User: The target is an archaeal HEAT repeat domain-containing protein: MADSLDGVLDLGLPSGRKALQFLKRAYSAGVDNMVNHYITDKILAESGHSFQIGSSDPHMRKIASWLLSEHLERVGYLIPRLWKRNGREDMKLVGLLIANIEGDPWGRLLKLLRKTETMEVVLEIAEEIKRGGRNIPSAEYLLSWTNSKITHQAVMLIASLSMKPELRELVTAAPGGGELFERIRSRALQG
The starting antibody Fv is: VH: QVQLKQSGAELMKPGASVKISCKATGYTFTNYIMEWVKQRPGHGLEWIGEIDPEEDLINYNEKFKGKATLTADTSSNTAYMQLSSLTSEDSAVYYCARGPDDDPTTPYTGAFDFWGQGTSVTVSS VL: DIQLTQSPASLSASVGETVTITCRASGNIAGILAWYQQKQGKSPQLLVYNANTLEDGVPSRFSGSGSGTQYSLKINSLQPEDFGNYYCQHSVSNVVTFGGGTKLELK

The predicted pose of the binder on its target:
Amino acid sequence: MADSLDGVLDLGLPSGRKALQFLKRAYSAGVDNMVNHYITDKILAESGHSFQIGSSDPHMRKIASWLLSEHLERVGYLIPRLWKRNGREDMKLVGLLIANIEGDPWGRLLKLLRKTETMEVVLEIAEEIKRGGRNIPSAEYLLSWTNSKITHQAVMLIASLSMKPELRELVTAAPGGGELFERIRSRALQG
Amino acid sequence: QVQLKQSGAELMKPGASVKISCKATGYTFTNYIMEWVKQRPGHGLEWIGEIDPEEDLINYNEKFKGKATLTADTSSNTAYMQLSSLTSEDSAVYYCARGPDDDPTTPYTGAFDFWGQGTSVTVSS
Amino acid sequence: DIQLTQSPASLSASVGETVTITCRASGNIAGILAWYQQKQGKSPQLLVYNANTLEDGVPSRFSGSGSGTQYSLKINSLQPEDFGNYYCQHSVSNVVTFGGGTKLELK
């Protein structure tokens, strides 16, 4: 039997880089996911993430809440390292964390972006930031992030979450992406 | 081939200091935490502390704070432990061991997968 | 801090016998437990991690089990090379704890 998430979290967060391996153990706690691990390994080869365990949304929110309530001082250390590790659950956790800490979550997201990130992850995090009550940035703010292809595409995804007329031009102007990206752009322009 | 090669046996006088080296080969030194363990004759294994050579982050067993000092030299892939103010209680075999890494494909285990051959320190009475 | 209590402290057995060594934690360690073998005059070697996962190259006659606070190492059909000392170990929250050890001797 796998140990419960509460049992794992009660062990406490180890210092330094050990925290990353500990969180990976927490992702799979309390779940028999042998089949998920096998499927995840195959999906992983195709997705570019270092792992994808298939942890549920409530499970990941519990881990994020624990970090925010018990280990807030460690969150700034964790965010860039989770992003670099590039597990699918790492990306989910980073989104949950940046949406709930002080400061500018949009700038944090945009600074993390690399060419290997999927646009689905960027949209997921942008939606989480919005859900946390953080307004979509002004057009002027978003325009300052259009100097590279990847951040300009992210600007499109962020702008697509708003129906404000001044942001529609940003949705239109962004460089083209893959099929999912263009579907998102089309839907945003229809409204 | 992972190998941890420790410096040779030391015969020391009370009150002196000794510095034990642990040279790592066969893996990326900065990807792993280095652990240090004490074993006195007739006693079990006792954890001294650990060092993350990439972040220069050190954790000590409270019993060894002030006794042991851990350092690492990433240019030579060598970890060091210095023992100060030696007494007969410090006579033991000391091991370095490779601890956790941040390999994204492995979960946390807390286990030590490779150990050095040990360094015998004898403090004359 | 978590403390690990191994039992028995020593054990005599013959080649071919099956033995079990136990490790009890003072609190729940969520399966984060390793077992080491140390032969006379040698450094410890990892046998089992995560309570029940064999390290590569360890013979299948070794098995680990347990959860919560109670853990065991079982050695089926003892071989001459299995005699020596065995230690359990837990590590989390920047503290590493070893059990007191079990000496396995040839009867």
Where do they meet?

Reply: The structures and binding outcomes here all come from a computer model, not from measurement. Numbering runs sequentially along each chain.

The site is mostly helical and rich in basic residues. Target R17 forms salt bridges with heavy D52 and E54, target K18 with heavy E50, and target R81 with heavy E55. CDR-H3 lies along target Q21, K24 and R25. The light chain covers target V8, L11 and F22 and reaches the loop at S15.

User: What does heavy Y32I/D101G do to this parent?

Reply: Predicted binding is improved, and the candidate becomes the parent. In CDR-H1, Y32 only grazes target R17, and isoleucine makes no lasting contact. In CDR-H3, glycine keeps the backbone hydrogen bond to target Q21 but gives up the aspartate's side-chain bond. Heavy N31 also loses its bond to R17, so the contacts don't explain the gain.

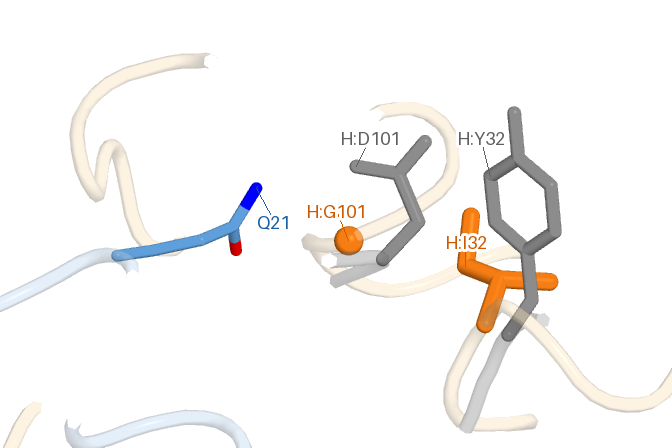
Heavy D101G and Y32I near target Q21, with old side chains gray, new ones orange and target residues blue. In every panel, a dashed line is a polar contact in that particular model; the text goes by what most predictions agree on, which may be fewer bonds.

User: And heavy T105E/Y108E, both in CDR-H3?

Reply: Predicted binding is unchanged, so the parent stays. Position 105 loses its backbone hydrogen bond to target K24. Y108 rests against target Q21 and F22 and bonds to R25 through its backbone, whereas glutamate forms a salt bridge with K24. That charge pair may offset the lost packing, though other contacts shift too.

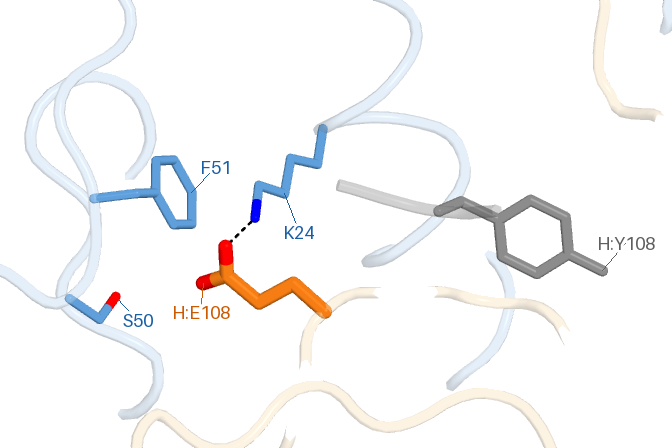
Heavy Y108E with target K24, S50 and F51, the old binder overlaid on the new pose.

User: How about heavy N31I with light I32Q/N94L?

Reply: This is computed to be strongly unfavorable, with no reliable pose, and is dropped. In the parent, heavy N31 in CDR-H1 only brushes target R17, light I32 in CDR-L1 sits against target L11 and R25, and light N94 in CDR-L3 hydrogen-bonds to target S15 and K18. Glutamine makes a hydrophobic contact polar, and leucine's side chain cannot hydrogen-bond, so either could be costly.

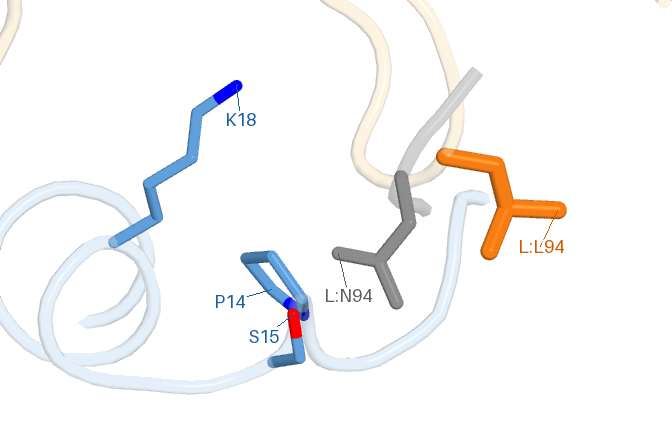
Light N94L beside target P14, S15 and K18.

User: What happens with heavy P107L and light G31N?

Reply: Predicted binding holds level, and neither mutation is kept. Leucine in CDR-H3 lies against target K24 and R25, where proline just skims K24. In CDR-L1, asparagine loses the glycine's backbone hydrogen bond to target D3 and only grazes R25. The gain and loss may cancel.

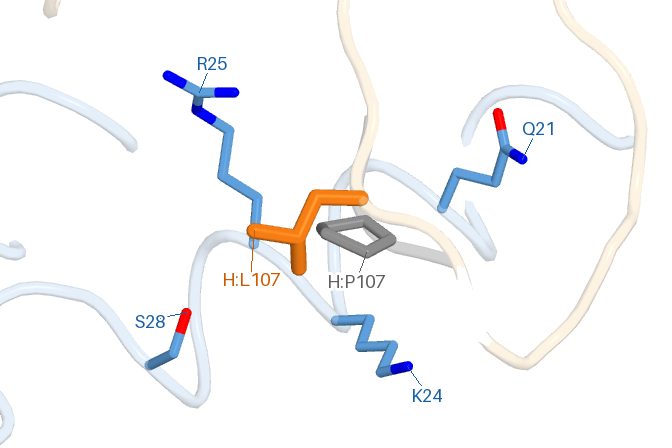
Heavy P107L with target Q21, K24, R25 and S28.

User: Heavy D52N/P100V with light A30I?

Reply: Predicted binding is sharply reduced, and the parent stands. No trustworthy pose emerges, leaving only the old contacts to reason from. Asparagine removes the charge that heavy D52, in CDR-H2, pairs with target R17. Heavy P100 in CDR-H3 has little contact with target Q21, while light A30 in CDR-L1 nestles against target D3, V8 and L11, where isoleucine might be too bulky.

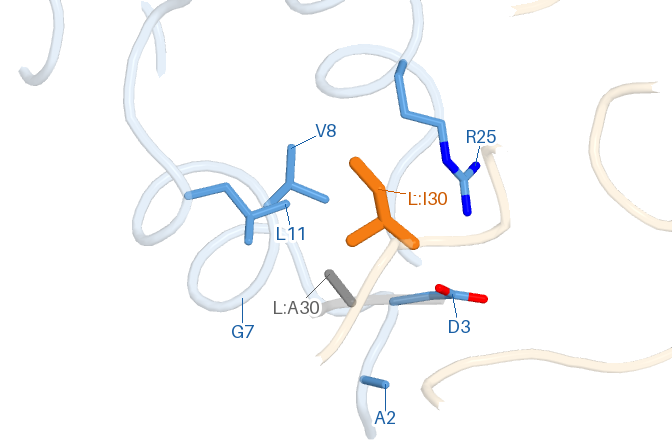
Light A30I among target A2, D3, G7, V8, L11 and R25.

User: What about heavy E50Y with light I29S/S93Y?

Reply: The combination is computed to be very unfavorable, yields no dependable pose and is discarded. Tyrosine cannot replace the salt bridge from heavy E50, in CDR-H2, to target K18. Light S93 in CDR-L3 hydrogen-bonds to the backbone of target L11, where a ring may not fit. Light I29 in CDR-L1 hardly meets L11 but could support its own loop.

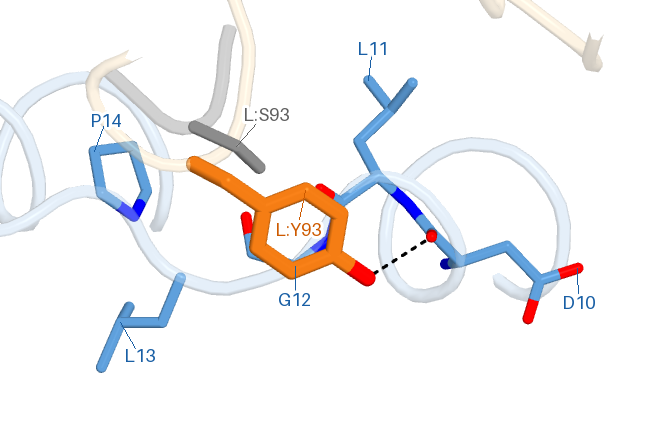
Light S93Y beside target D10, L11, G12, L13 and P14.

User: And two prolines, light I32P/V92P?

Reply: Predicted binding is greatly reduced, with no credible pose, so the parent remains. I32 and V92 flank target L11 from CDR-L1 and CDR-L3, with I32 also touching target R25 and V92 touching F22. Proline restricts the backbone and removes its amide hydrogen, which plausibly distorts the loops over this hydrophobic patch.

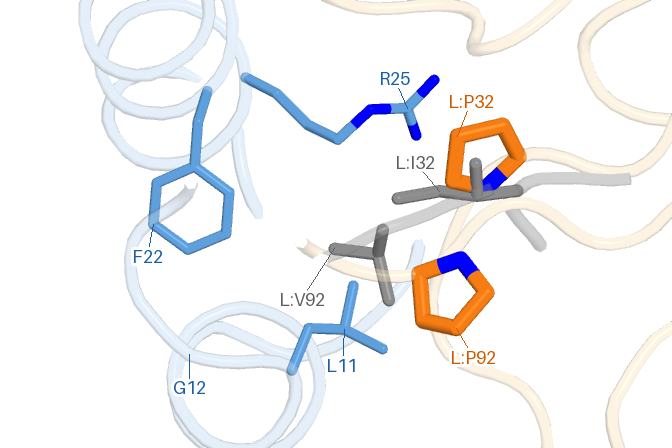
Light V92P and I32P with target L11, G12, F22 and R25.

User: How does light A30V/S93N fare?

Reply: It leaves predicted binding unchanged and is not adopted. Valine keeps the alanine's contacts and adds target G7, so there seems to be room for a slightly larger side chain. Asparagine trades the serine's hydrogen bond to target L11 for contact with G12, and light G31 loses its bond to target D3.

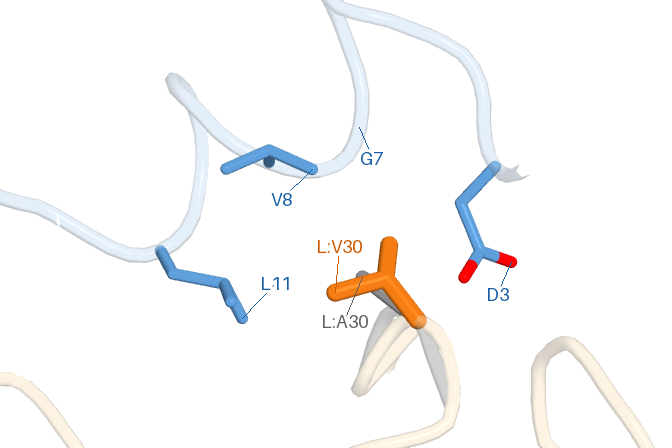
Light A30V against target D3, G7, V8 and L11.

User: What does heavy N31K/D52N do?

Reply: Predicted binding is heavily reduced, and the parent is retained. N52 still hydrogen-bonds to target R17, but the salt bridge is gone. K31 loses the asparagine's faint contact and brings positive charge near that arginine. Both candidates carrying D52N do badly, suggesting that the acid matters, although neither isolates it.

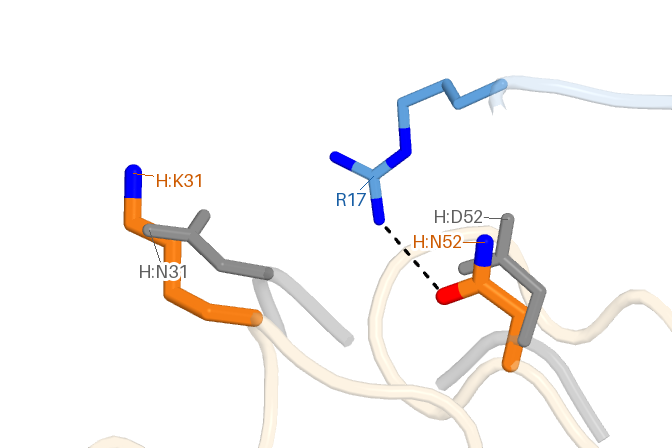
Heavy D52N and N31K beside target R17.

User: And heavy G101E with light I29G?

Reply: The pair is computed to be unfavorable and is set aside. Glutamate loses the glycine's backbone hydrogen bond to target Q21, while neighboring CDR-H3 residues pick up contacts with target Q21 and K24. Light position 29 only skims target L11 before and after. The cost could lie in a rearranged CDR-H3 or a less well supported CDR-L1.

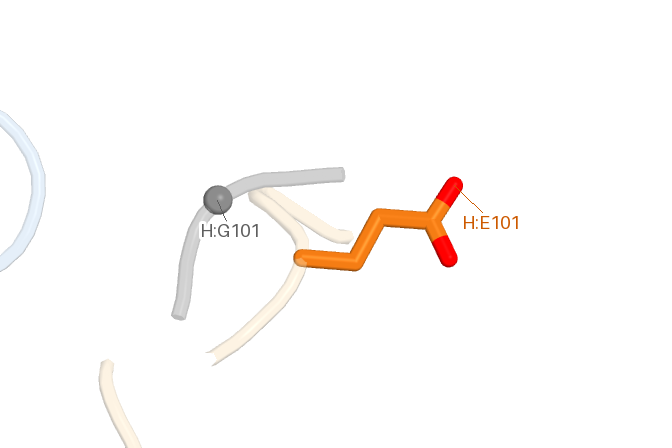
Heavy G101E, the old binder overlaid on the new pose, with no target residue near enough to draw.

User: What about heavy E55M/Y108S?

Reply: No real change in binding is predicted, so the parent stays. Methionine in CDR-H2 still lies against target Y77 but loses the hydrogen bond to it and the salt bridge to target R81. Serine touches target K24 instead of Q21, F22 and R25. Other contacts come and go, and apparently neither E55 nor Y108 is essential.

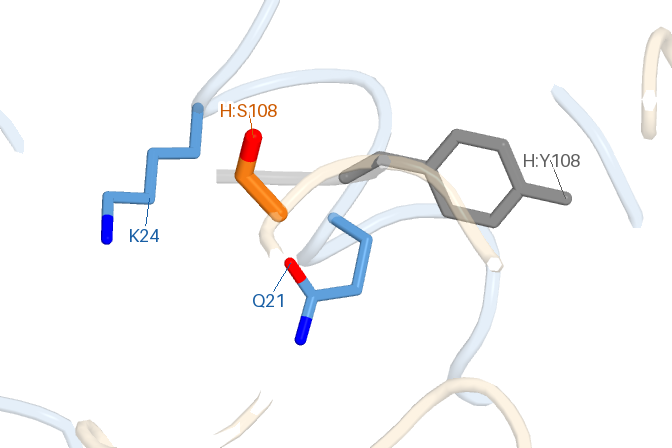
Heavy Y108S with target Q21 and K24, the old binder overlaid on the new pose.

User: Heavy E50K/P104E?

Reply: Predicted binding is severely reduced, no reliable pose is found, and the candidate is dropped. P104 in CDR-H3 only brushes target R85. E50K, however, turns the partner of target K18 into a like charge. Repulsion is a reasonable suspect, and loss of the acid would also fit the E50Y candidate.

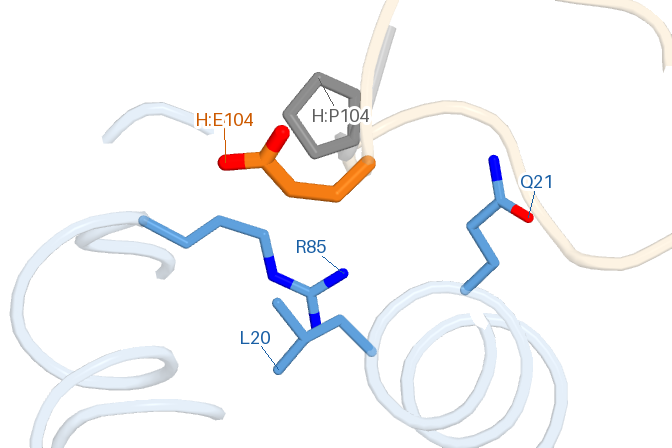
Heavy P104E near target L20, Q21 and R85.

User: How about heavy L57N/N59S in CDR-H2?

Reply: Predicted binding is about the same, and the parent carries on. L57 rests on target S15 and N59 hydrogen-bonds to it, while their replacements only graze that loop. The light chain also loses contacts with target D3 and F22. This edge of the interface seems forgiving.

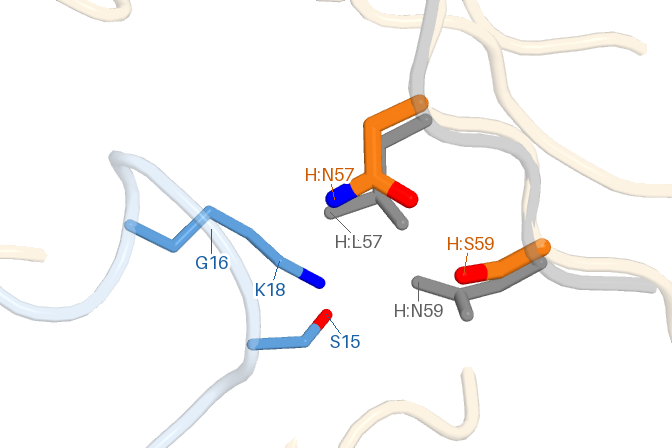
Heavy L57N and N59S with target S15, G16 and K18.

User: And heavy E54D/T105R?

Reply: These are computed to be neutral and are not kept. In CDR-H2, the shorter aspartate scarcely reaches target R17, which E54 lies against in the parent. Arginine preserves the threonine's hydrogen bond to target K24, probably because that bond uses the backbone.

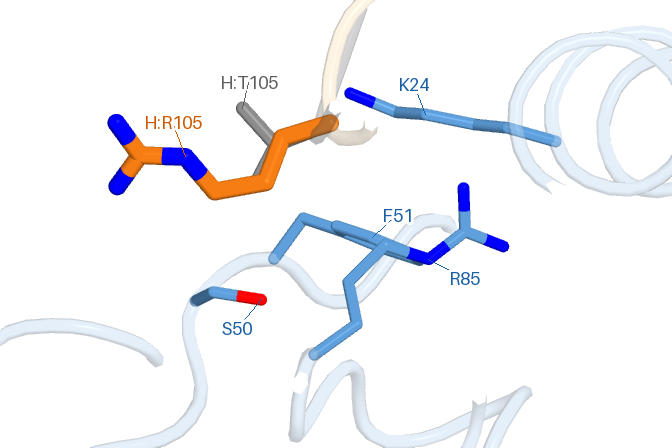
Heavy T105R near target K24, S50, F51 and R85.

User: What happens with heavy D103T and light G31A?

Reply: The pair is computed to be favorable and becomes the parent. D103 in CDR-H3 has no stable target contact, and threonine just reaches target Q21. Alanine keeps the backbone hydrogen bond to target D3. Such small differences don't account for the gain, though alanine might steady CDR-L1.

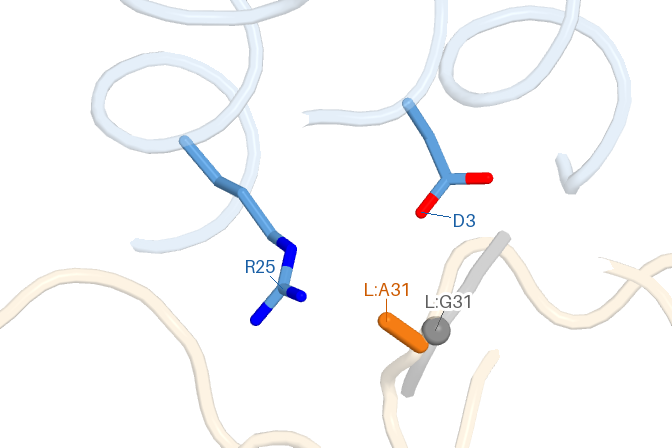
Light G31A with target D3 and R25.

User: Heavy P104Y with light A31D/N94Q?

Reply: Predicted binding is unchanged, so the parent stands. Tyrosine exchanges a backbone hydrogen bond to target K24 for one to R85 and lies against target R17 and L20. Light D31 loses the bond to target D3 and puts a like charge beside it. Light Q94 still touches target S15 but drops the hydrogen bonds to S15 and K18. The added packing may balance these losses.

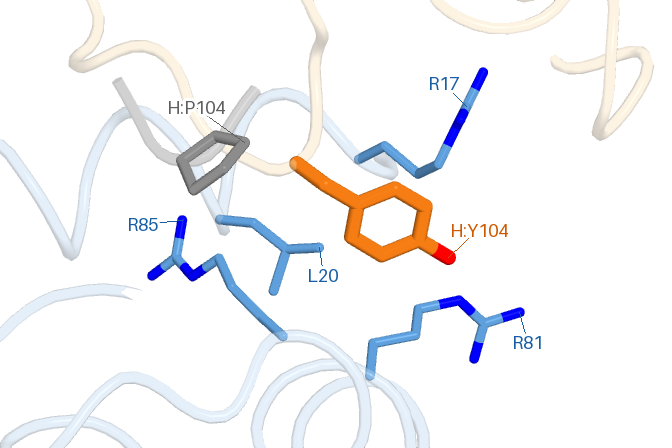
Heavy P104Y with target R17, L20, R81 and R85, the old binder overlaid on the new pose.

User: And heavy L57I/P104S/P107A?

Reply: Predicted binding is improved, and all three are carried forward. I57 has less contact with target S15 than leucine does, and S104 loses the bond to target K24, only brushing R85. A107 touches target K24 as well as R25. Heavy T103 now hydrogen-bonds to target R17 and lies against R17 and Q21, while heavy Y108 leaves target F22. Removing two prolines may let CDR-H3 settle differently, but no single mutation can be credited.

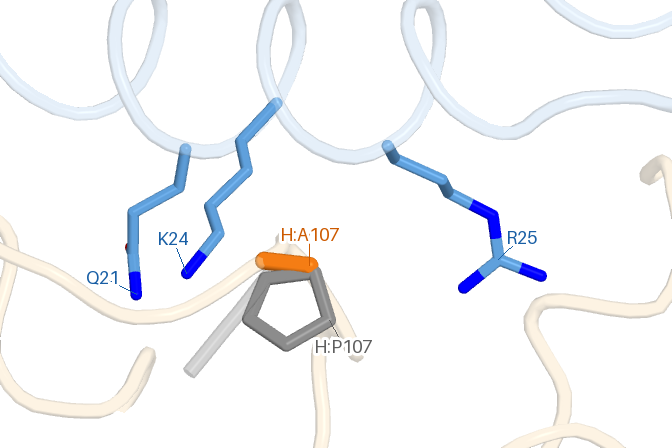
Heavy P107A beside target Q21, K24 and R25.

User: Which design comes out best, and what does this target want?

Reply: The best carries heavy Y32I/L57I/D101G/D103T/P104S/P107A and light G31A. Its predicted binding is greatly improved over the start, with a confidently modelled interface.

Its sequence is: VH: QVQLKQSGAELMKPGASVKISCKATGYTFTNIIMEWVKQRPGHGLEWIGEIDPEEDIINYNEKFKGKATLTADTSSNTAYMQLSSLTSEDSAVYYCARGPGDTSTTAYTGAFDFWGQGTSVTVSS VL: DIQLTQSPASLSASVGETVTITCRASGNIAAILAWYQQKQGKSPQLLVYNANTLEDGVPSRFSGSGSGTQYSLKINSLQPEDFGNYYCQHSVSNVVTFGGGTKLELK

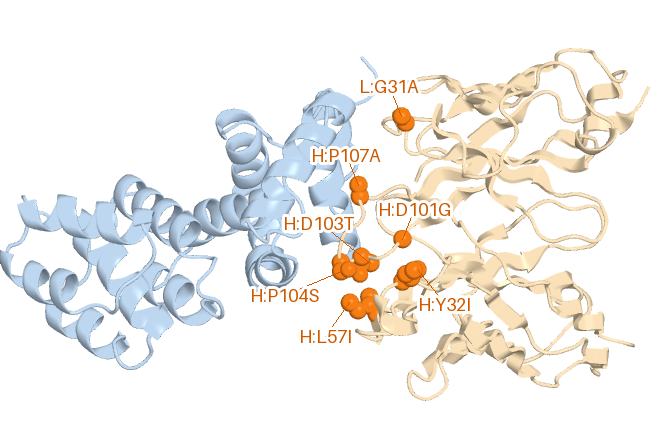
The whole final complex, target pale blue and binder pale orange, with side chains that differ from the start as orange spheres.

The predictions favor acids at heavy 50 and 52, facing target K18 and R17, and hydrophobic side chains at light 32 and 92 around target L11, with alanine or valine at light 30. Along target Q21, K24 and R25, they favor small, uncharged CDR-H3 residues: G101, T103, S104 and A107. Light N94 supplies hydrogen bonds to target S15 and K18, though a candidate with glutamine there holds level. Heavy 54, 55, 57, 59, 105 and 108 tolerate substitution.

Since every candidate combines mutations, the cautions are inferences too. The predictions argue against removing the acids at heavy 50 and 52, adding positive charge near target R17 or K18, placing proline in the light chain's hydrophobic contacts, and shrinking light I29.